# Fitting a nanobody to a heme-binding protein

The starting design is a 113-residue nanobody that sits against a mostly helical patch on its target, a heme-binding protein from Alphaproteobacteria.

Target sequence: MIVTLTSISTKAARDMIASAIEEAEALKLFIAVVVTDPHGHVLASVRMDGVSPTVLSFAEDKAYTSSNMKRSTEAFAERMASSESLKMGLSTRPRLLVWGGGLPIFYEGKLVGGLGISGAKDHEDIAIGKKILAHYGFTWEI

Starting nanobody: QVQLQESGGGLVQPGGSLRLSCAASGTSVRSRAMGWYRQAPGKERELVASIFRSGRAYYAESVEGRFTISRDNVKNTLYLQMNSLKPEDTAMYYCRDFDSDSWGQGTQVTVSS

Backbone model:
Amino acid sequence: MIVTLTSISTKAARDMIASAIEEAEALKLFIAVVVTDPHGHVLASVRMDGVSPTVLSFAEDKAYTSSNMKRSTEAFAERMASSESLKMGLSTRPRLLVWGGGLPIFYEGKLVGGLGISGAKDHEDIAIGKKILAHYGFTWEI
Amino acid sequence: QVQLQESGGGLVQPGGSLRLSCAASGTSVRSRAMGWYRQAPGKERELVASIFRSGRAYYAESVEGRFTISRDNVKNTLYLQMNSLKPEDTAMYYCRDFDSDSWGQGTQVTVSS
Repeated sequence: MIVTLTSISTKAARDMIASAIEEAEALKLFIAVVVTDPHGHVLASVRMDGVSPTVLSFAEDKAYTSSNMKRSTEAFAERMASSESLKMGLSTRPRLLVWGGGLPIFYEGKLVGGLGISGAKDHEDIAIGKKILAHYGFTWEI
Repeated sequence: QVQLQESGGGLVQPGGSLRLSCAASGTSVRSRAMGWYRQAPGKERELVASIFRSGRAYYAESVEGRFTISRDNVKNTLYLQMNSLKPEDTAMYYCRDFDSDSWGQGTQVTVSS
């Protein structure tokens, strides 16, 4: 017995990264962008000149968190805050990141990846991410 | 305040063509990320075509090769040229500006003999 998993393609990941960088440049923002498969494994990443490696690691963990939790990192933060046991327990987990800028990638109701953007303000990271997902026919919620 | 007004919908026979227009006000369409969506009765609204800041276009697989998205910066209008129309293209078509997350009111396209 086997299962079939659906993932965003390498081509889509590269195109999304290119479009995210175009957007950041037009806005005079400096970001790192990571696209993962539905399990949180990196398919493509970019770090703009002058952006620290730490910021890239944040983008990677945002993509990881959103793909694995099937919700934005902002929404995940709200869930963590809703229960003292979740807040205490989940805050000790490595790689789980609760700052805005992580979005799950859904296609026709299926999780197909994760998108992480870091380096600007949270609302700017989120806005770039949503615009990119919309352009390529993805959503960040079912 | 961005406002979008669609036009150009109508009744057309299978295999026919229509050109949808989305007139923008409150912004220029130049270098904006915009798209066309459609919603058939009982279905979810779906992206049909989009154009990004650079002018690069994306098309849903169901319409690729038949539909073309474009901007006219002089007329401040987004277009969707729809060729080789099929009954399954019957839907309300909406224009969206991704930057402001603004939507138009929609224009009906009906493909029927």

Nothing here is measured in the laboratory: every structure and every effect on binding is a model's prediction. Residues are numbered sequentially along each chain, without an antibody numbering scheme.

In the binder's CDR2 loop, Ser50 hydrogen-bonds to target His135, Phe52 lies across the helices, and Tyr58 rests on target Tyr136. Binder Arg53 and Ser54 meet target Glu23 and Glu22, respectively. In CDR3, Phe98 covers target Ala134 and His135, while Asp99 forms a salt bridge with target Lys131. Each trial alters the best design so far, called the parent sequence, and is compared with it.

## 1. Tyr58Phe and Phe98Leu

Do Tyr58Phe and Phe98Leu together push the predicted affinity up or down? Up, and both enter the parent sequence.

Binder Phe58 still rests on target Tyr136, and Leu98 still covers target Ala134 and His135. Binder Asp99 now also packs against target Lys131. The nonpolar side chains may fit more comfortably, but neither replacement can be credited alone.

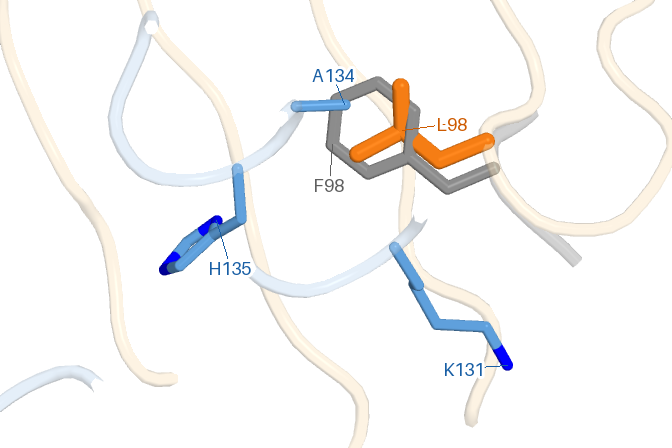
Phe98Leu beside target Lys131, Ala134 and His135, with the old side chain gray, the new one orange and the target's residues blue. In every panel, a dashed line is a polar contact in that particular model; the description keeps to bonds found in a majority of the models.

## 2. Ala57Thr

Is modelled binding enhanced by Ala57Thr? No, it is diminished.

Alanine and threonine at this CDR2 position both only graze target His135, so the contacts do not explain the loss.

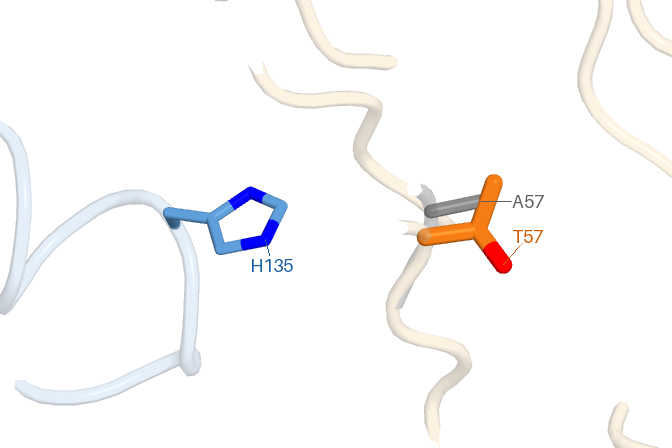
Ala57Thr beside target His135.

## 3. Ser50Lys and Arg56Tyr

Is the computed effect of Ser50Lys with Arg56Tyr on affinity positive, negative or null? Strongly negative.

In the parent sequence, Ser50 hydrogen-bonds to target His135 and Arg56, also in CDR2, forms a salt bridge with target Glu22. The variant cannot be placed reliably, so its contacts are unknown. Lysine's bulk, the loss of arginine's charge, or both could be responsible.

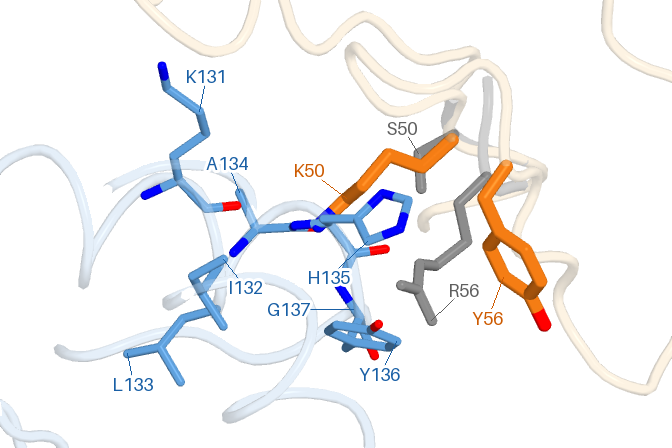
Ser50Lys and Arg56Tyr laid onto the parent's pose, with target residues Lys131 through Gly137.

## 4. Phe52Arg

If we make Phe52Arg, do we lose predicted affinity? Yes, it falls.

Binder Phe52 touches target Ser19, Glu23, Lys131, Ile132 and His135. Arginine keeps Ser19 and His135, hydrogen-bonds to target Tyr136 and pairs with target Glu22, while binder Arg56 loses its own bridge to that glutamate. The replacement seems to give up nonpolar packing for a salt bridge the binder already has.

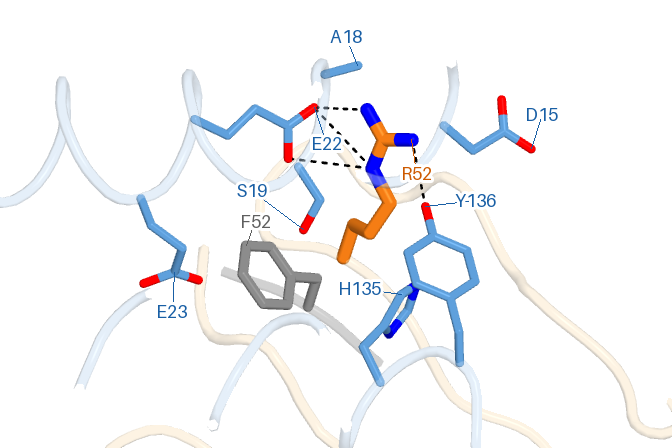
Phe52Arg among target residues including Ser19, Glu22, His135 and Tyr136.

## 5. Phe58Ile

Would Phe58Ile be expected to strengthen the binder's grip? No, binding stays roughly where it is, and the parent sequence keeps Phe58.

Isoleucine also rests on target Tyr136, which suggests that a nonpolar side chain can serve here without a ring. Nearby gains and losses may cancel: binder Leu47 reaches target Tyr136, for example, while binder Phe52 leaves target Glu23 and Lys131.

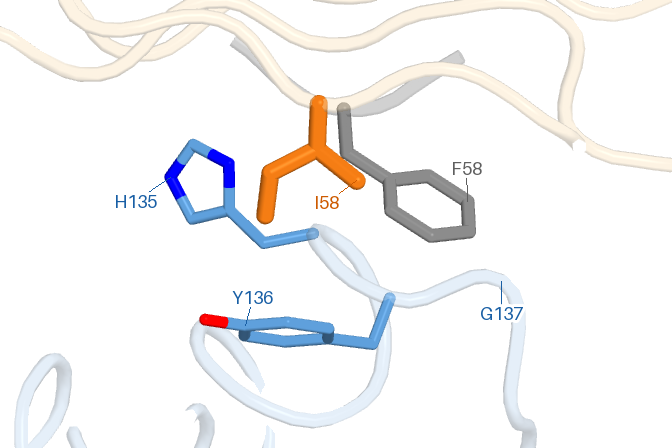
Phe58Ile beside target His135, Tyr136 and Gly137.

## 6. Phe52Tyr and Ser54Ala

Do Phe52Tyr and Ser54Ala reduce the computed affinity? Yes, sharply.

Binder Tyr52 gains a hydrogen bond to target Glu23 but loses target Lys131. Binder Ala54, lacking serine's hydroxyl, bonds to target Glu22 through its backbone, and binder Leu98 slips off target Ala134. Either the added hydroxyl or the removed one could be costly, and this trial cannot separate them.

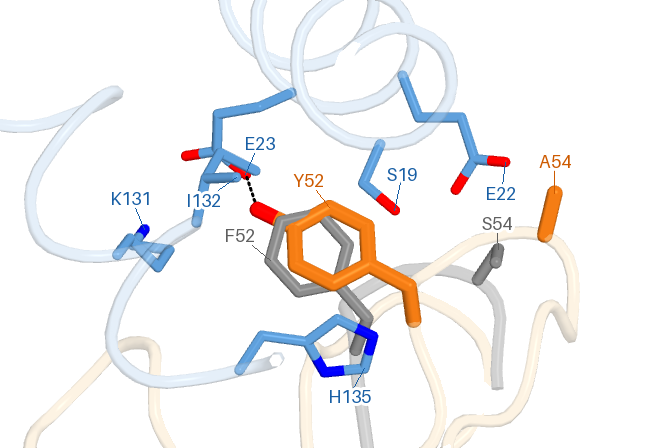
Phe52Tyr and Ser54Ala with target residues including Glu22, Glu23 and Lys131.

## 7. Phe52Thr

Which way does Phe52Thr move the predicted affinity? Down.

Where phenylalanine spans both helices, threonine reaches only target His135. Reach alone need not decide the result, since a small, partly polar side chain may simply make a poorer packing partner.

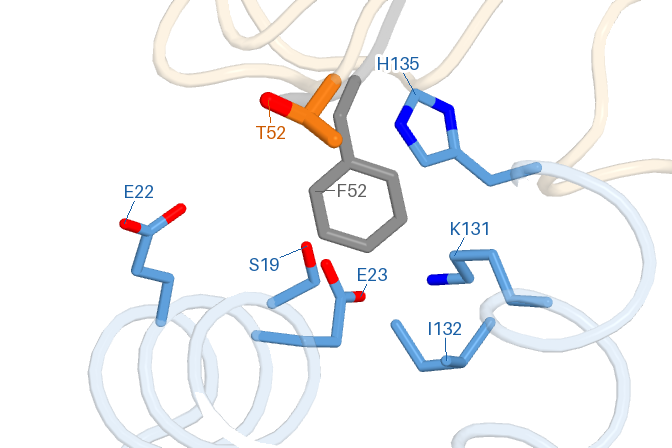
Phe52Thr with target residues including Ser19, Ile132 and His135.

## 8. Leu98Ser

Does Leu98Ser enhance modelled binding? No, it greatly diminishes it.

Leucine covers target Ala134 and His135, whereas serine makes no lasting contact. Binder Ala33 and Asp99 also stop packing against target Lys131. Position 98 probably needs enough nonpolar surface to keep this part of the binder seated.

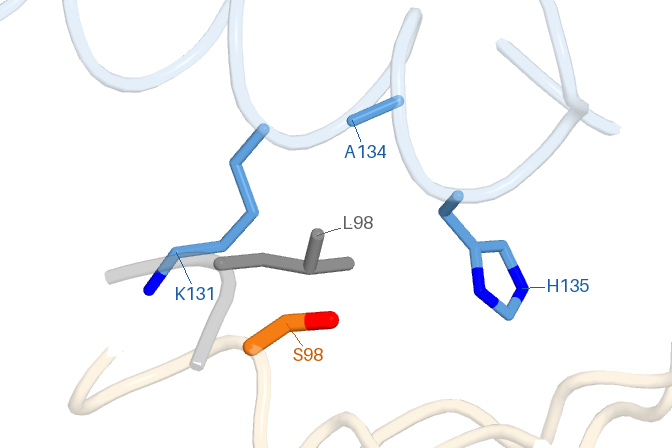
Leu98Ser beside target Lys131, Ala134 and His135.

## 9. Ser54Ile

Is the predicted effect of Ser54Ile on affinity positive, negative or null? Negative, by a large margin.

Serine's hydrogen bond to target Glu22 gives way to simple packing, and binder Leu98 loses target Ala134. A carboxylate is likely to be poorly served by a hydrocarbon in place of a hydroxyl.

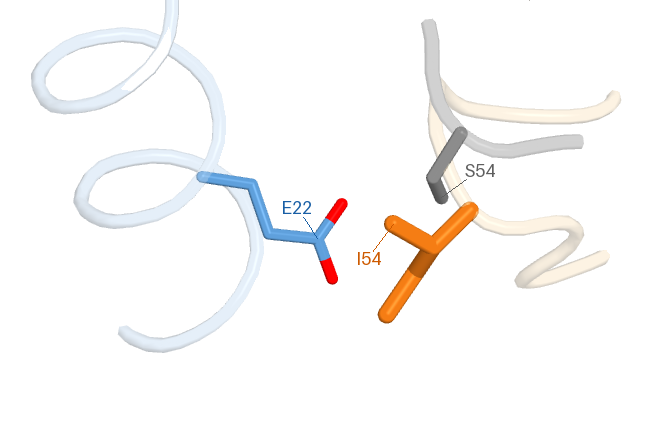
Ser54Ile beside target Glu22.

## 10. Ser50Gly

If we make Ser50Gly, is affinity expected to drop? Yes, steeply.

Serine hydrogen-bonds to target His135 and packs against it. Glycine has no side chain to do so, and the model finds no dependable placement for the variant. This suggests that the small hydroxyl group helps anchor the interface, although added backbone flexibility may also matter.

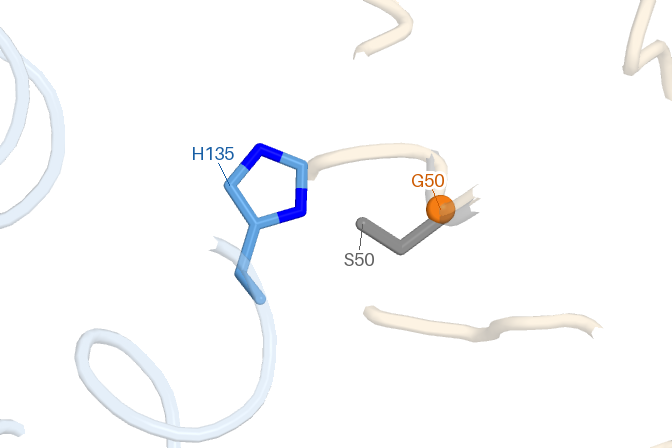
Ser50Gly laid onto the parent's pose, beside target His135.

## 11. Phe52Leu

Would Phe52Leu strengthen the modelled grip on the target? Yes, and it joins the parent sequence.

Of phenylalanine's contacts, leucine keeps only target His135 in this model. Binder Arg56 gains a hydrogen bond to target Ser19, and binder Phe58 reaches target His135. Binder Arg53 loses its salt bridge with target Glu23 but also escapes the like charge of target Lys131. Threonine makes the same direct contact and fares worse, so leucine may succeed by staying nonpolar while letting its neighbours settle.

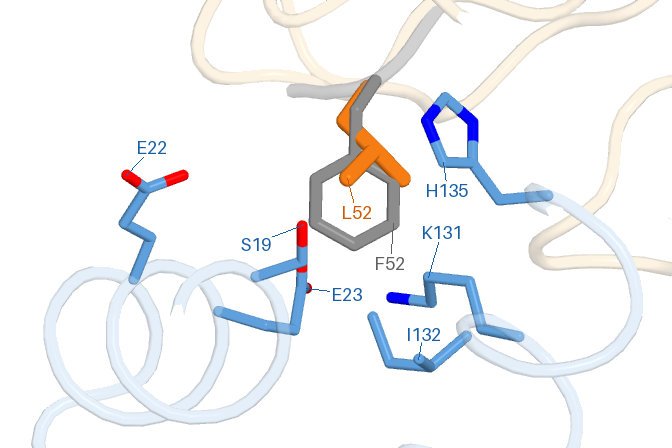
Phe52Leu with target residues including Ser19, Lys131 and His135.

## 12. Arg32Asn

Does Arg32Asn reduce the predicted affinity? No, it raises it, and the replacement is carried forward.

Neither side chain at this CDR1 position touches the target consistently, so the contacts leave the gain unexplained.

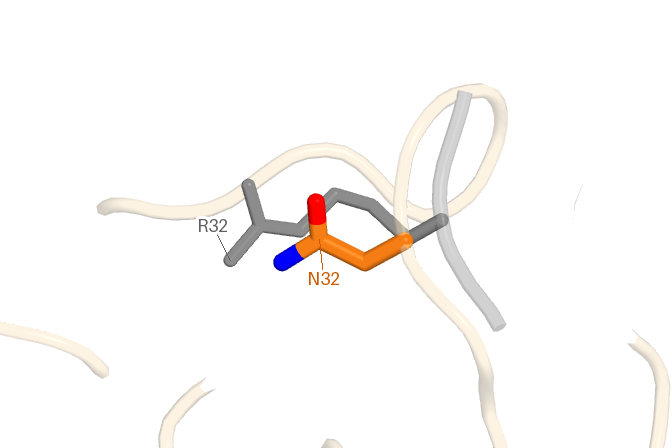
Arg32Asn, with no target residue near enough to be drawn.

## 13. Phe58Asn

Does Phe58Asn send the computed affinity up or down? Down.

Asparagine keeps contact with target His135 and Tyr136 and even adds a hydrogen bond to the histidine's backbone. That bond apparently cannot make up for the nonpolar surface that phenylalanine or isoleucine offers.

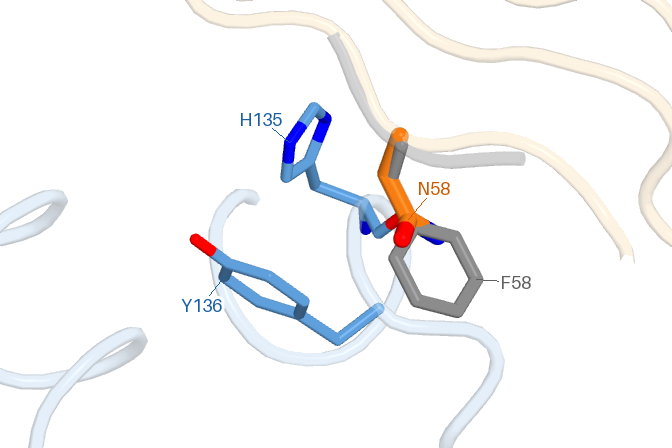
Phe58Asn beside target His135 and Tyr136.

## 14. Arg53Ala

Is predicted binding enhanced in the Arg53Ala variant? No, it is essentially unaltered, and Arg53 stays.

By now the arginine lies against target Glu23 and Ala26 without a salt bridge. Alanine gives up that packing but bonds to the same glutamate through its backbone, while binder Leu52 gains target Ser19 and Glu23. The long, charged side chain appears dispensable.

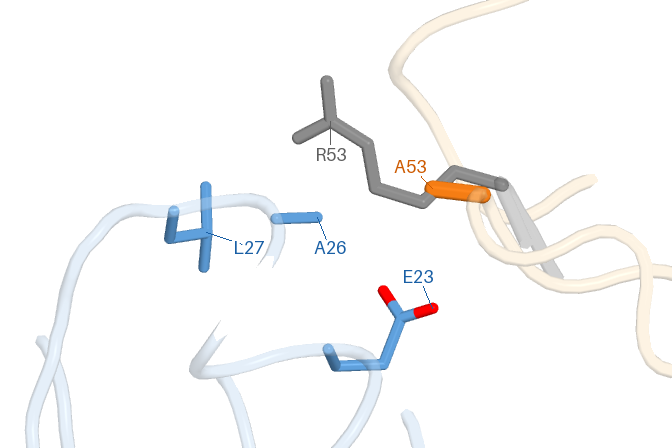
Arg53Ala beside target Glu23, Ala26 and Leu27.

## 15. Ser54Trp

Does Ser54Trp have a positive, negative or null effect on modelled affinity? A strongly negative one.

Tryptophan lies against target Ala26, and the hydrogen bond to target Glu22 disappears. As with isoleucine, extra bulk seems a poor substitute for a small hydrogen-bond donor.

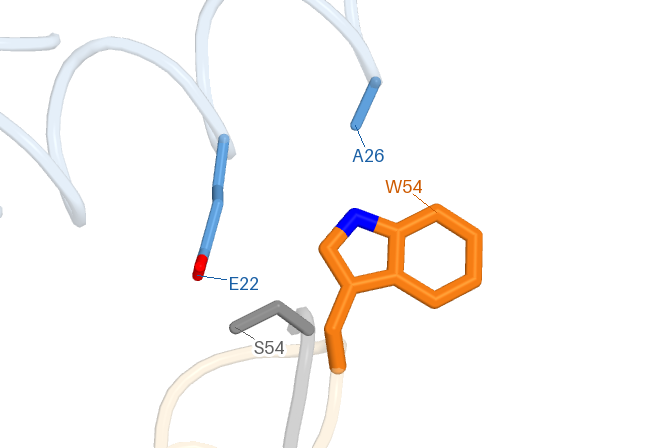
Ser54Trp beside target Glu22 and Ala26.

## 16. Arg56Met

If we make Arg56Met, do we lose computed affinity? Yes, a great deal.

Arginine hydrogen-bonds to target Ser19 and forms a salt bridge with target Glu22. With methionine, the binder sits differently and the side chain meets target Ile132, His135 and Tyr136. Arginine's polar links probably help set the binder's orientation.

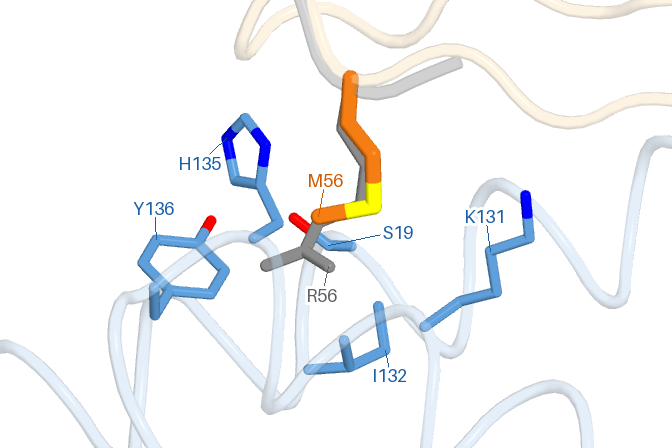
Arg56Met, with the parent laid onto the variant's pose, near target Ser19, Lys131, Ile132, His135 and Tyr136.

## 17. Leu98Thr

Would Leu98Thr tighten the predicted grip? No, it stays about the same, and Leu98 is retained.

Threonine exchanges target Ala134 and His135 for target Lys131, while binder Leu52 loses target Ile132. Unlike serine, threonine stays in touch with the target, perhaps through its extra methyl group.

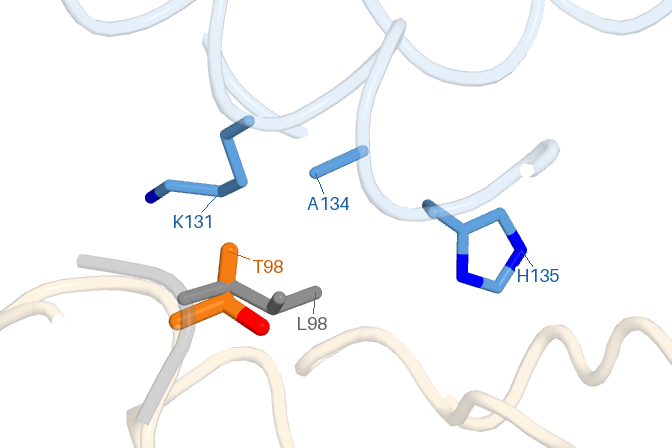
Leu98Thr beside target Lys131, Ala134 and His135.

## 18. Leu52Asn

Does Leu52Asn reduce the expected affinity? Yes, severely.

In the model of the current parent sequence, leucine packs against target Lys131, Ile132 and His135. Asparagine merely brushes target Ser19, Glu22 and His135. The two side chains are similar in size, which points to polarity as the likely problem.

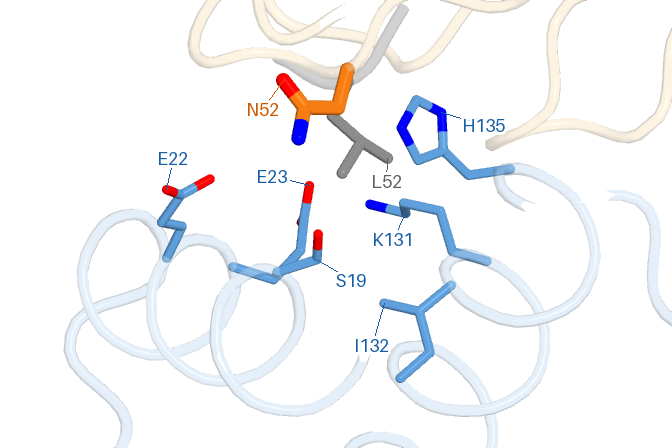
Leu52Asn with target Ser19, Glu22, Glu23, Lys131, Ile132 and His135.

## The resulting design and its interface

The best design comes from trial 12 and carries Arg32Asn, Phe52Leu, Tyr58Phe and Phe98Leu. It is predicted to bind far better than the starting nanobody, and its interface is modelled with confidence.

Final nanobody: QVQLQESGGGLVQPGGSLRLSCAASGTSVRSNAMGWYRQAPGKERELVASILRSGRAFYAESVEGRFTISRDNVKNTLYLQMNSLKPEDTAMYYCRDLDSDSWGQGTQVTVSS

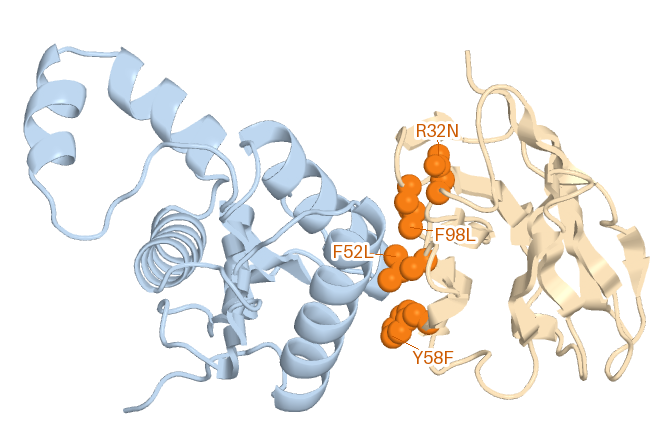
The whole final complex, with the target pale blue, the binder pale orange and the side chains that differ from the start as orange spheres.

The predictions favor a binder that combines specific polar links with nonpolar packing around target His135. The polar links come from CDR2: serine at 50 for target His135, serine at 54 for target Glu22, and arginine at 56 for target Ser19 and Glu22. Every variant that alters one of these fares far worse. Binder Asp99 also pairs with target Lys131, though no trial tests it.

For packing, the predictions favor leucine at binder position 52 against target Lys131, Ile132 and His135, phenylalanine or isoleucine at 58 against target Tyr136, and leucine or threonine at 98. Binder position 53 tolerates alanine, while asparagine at 32 and alanine at 57 are preferred for reasons the contacts do not reveal. The models argue against polar or charged side chains at 52, bulky hydrophobic ones at 54, asparagine at 58 and serine at 98, even when a replacement brings a new hydrogen bond or salt bridge.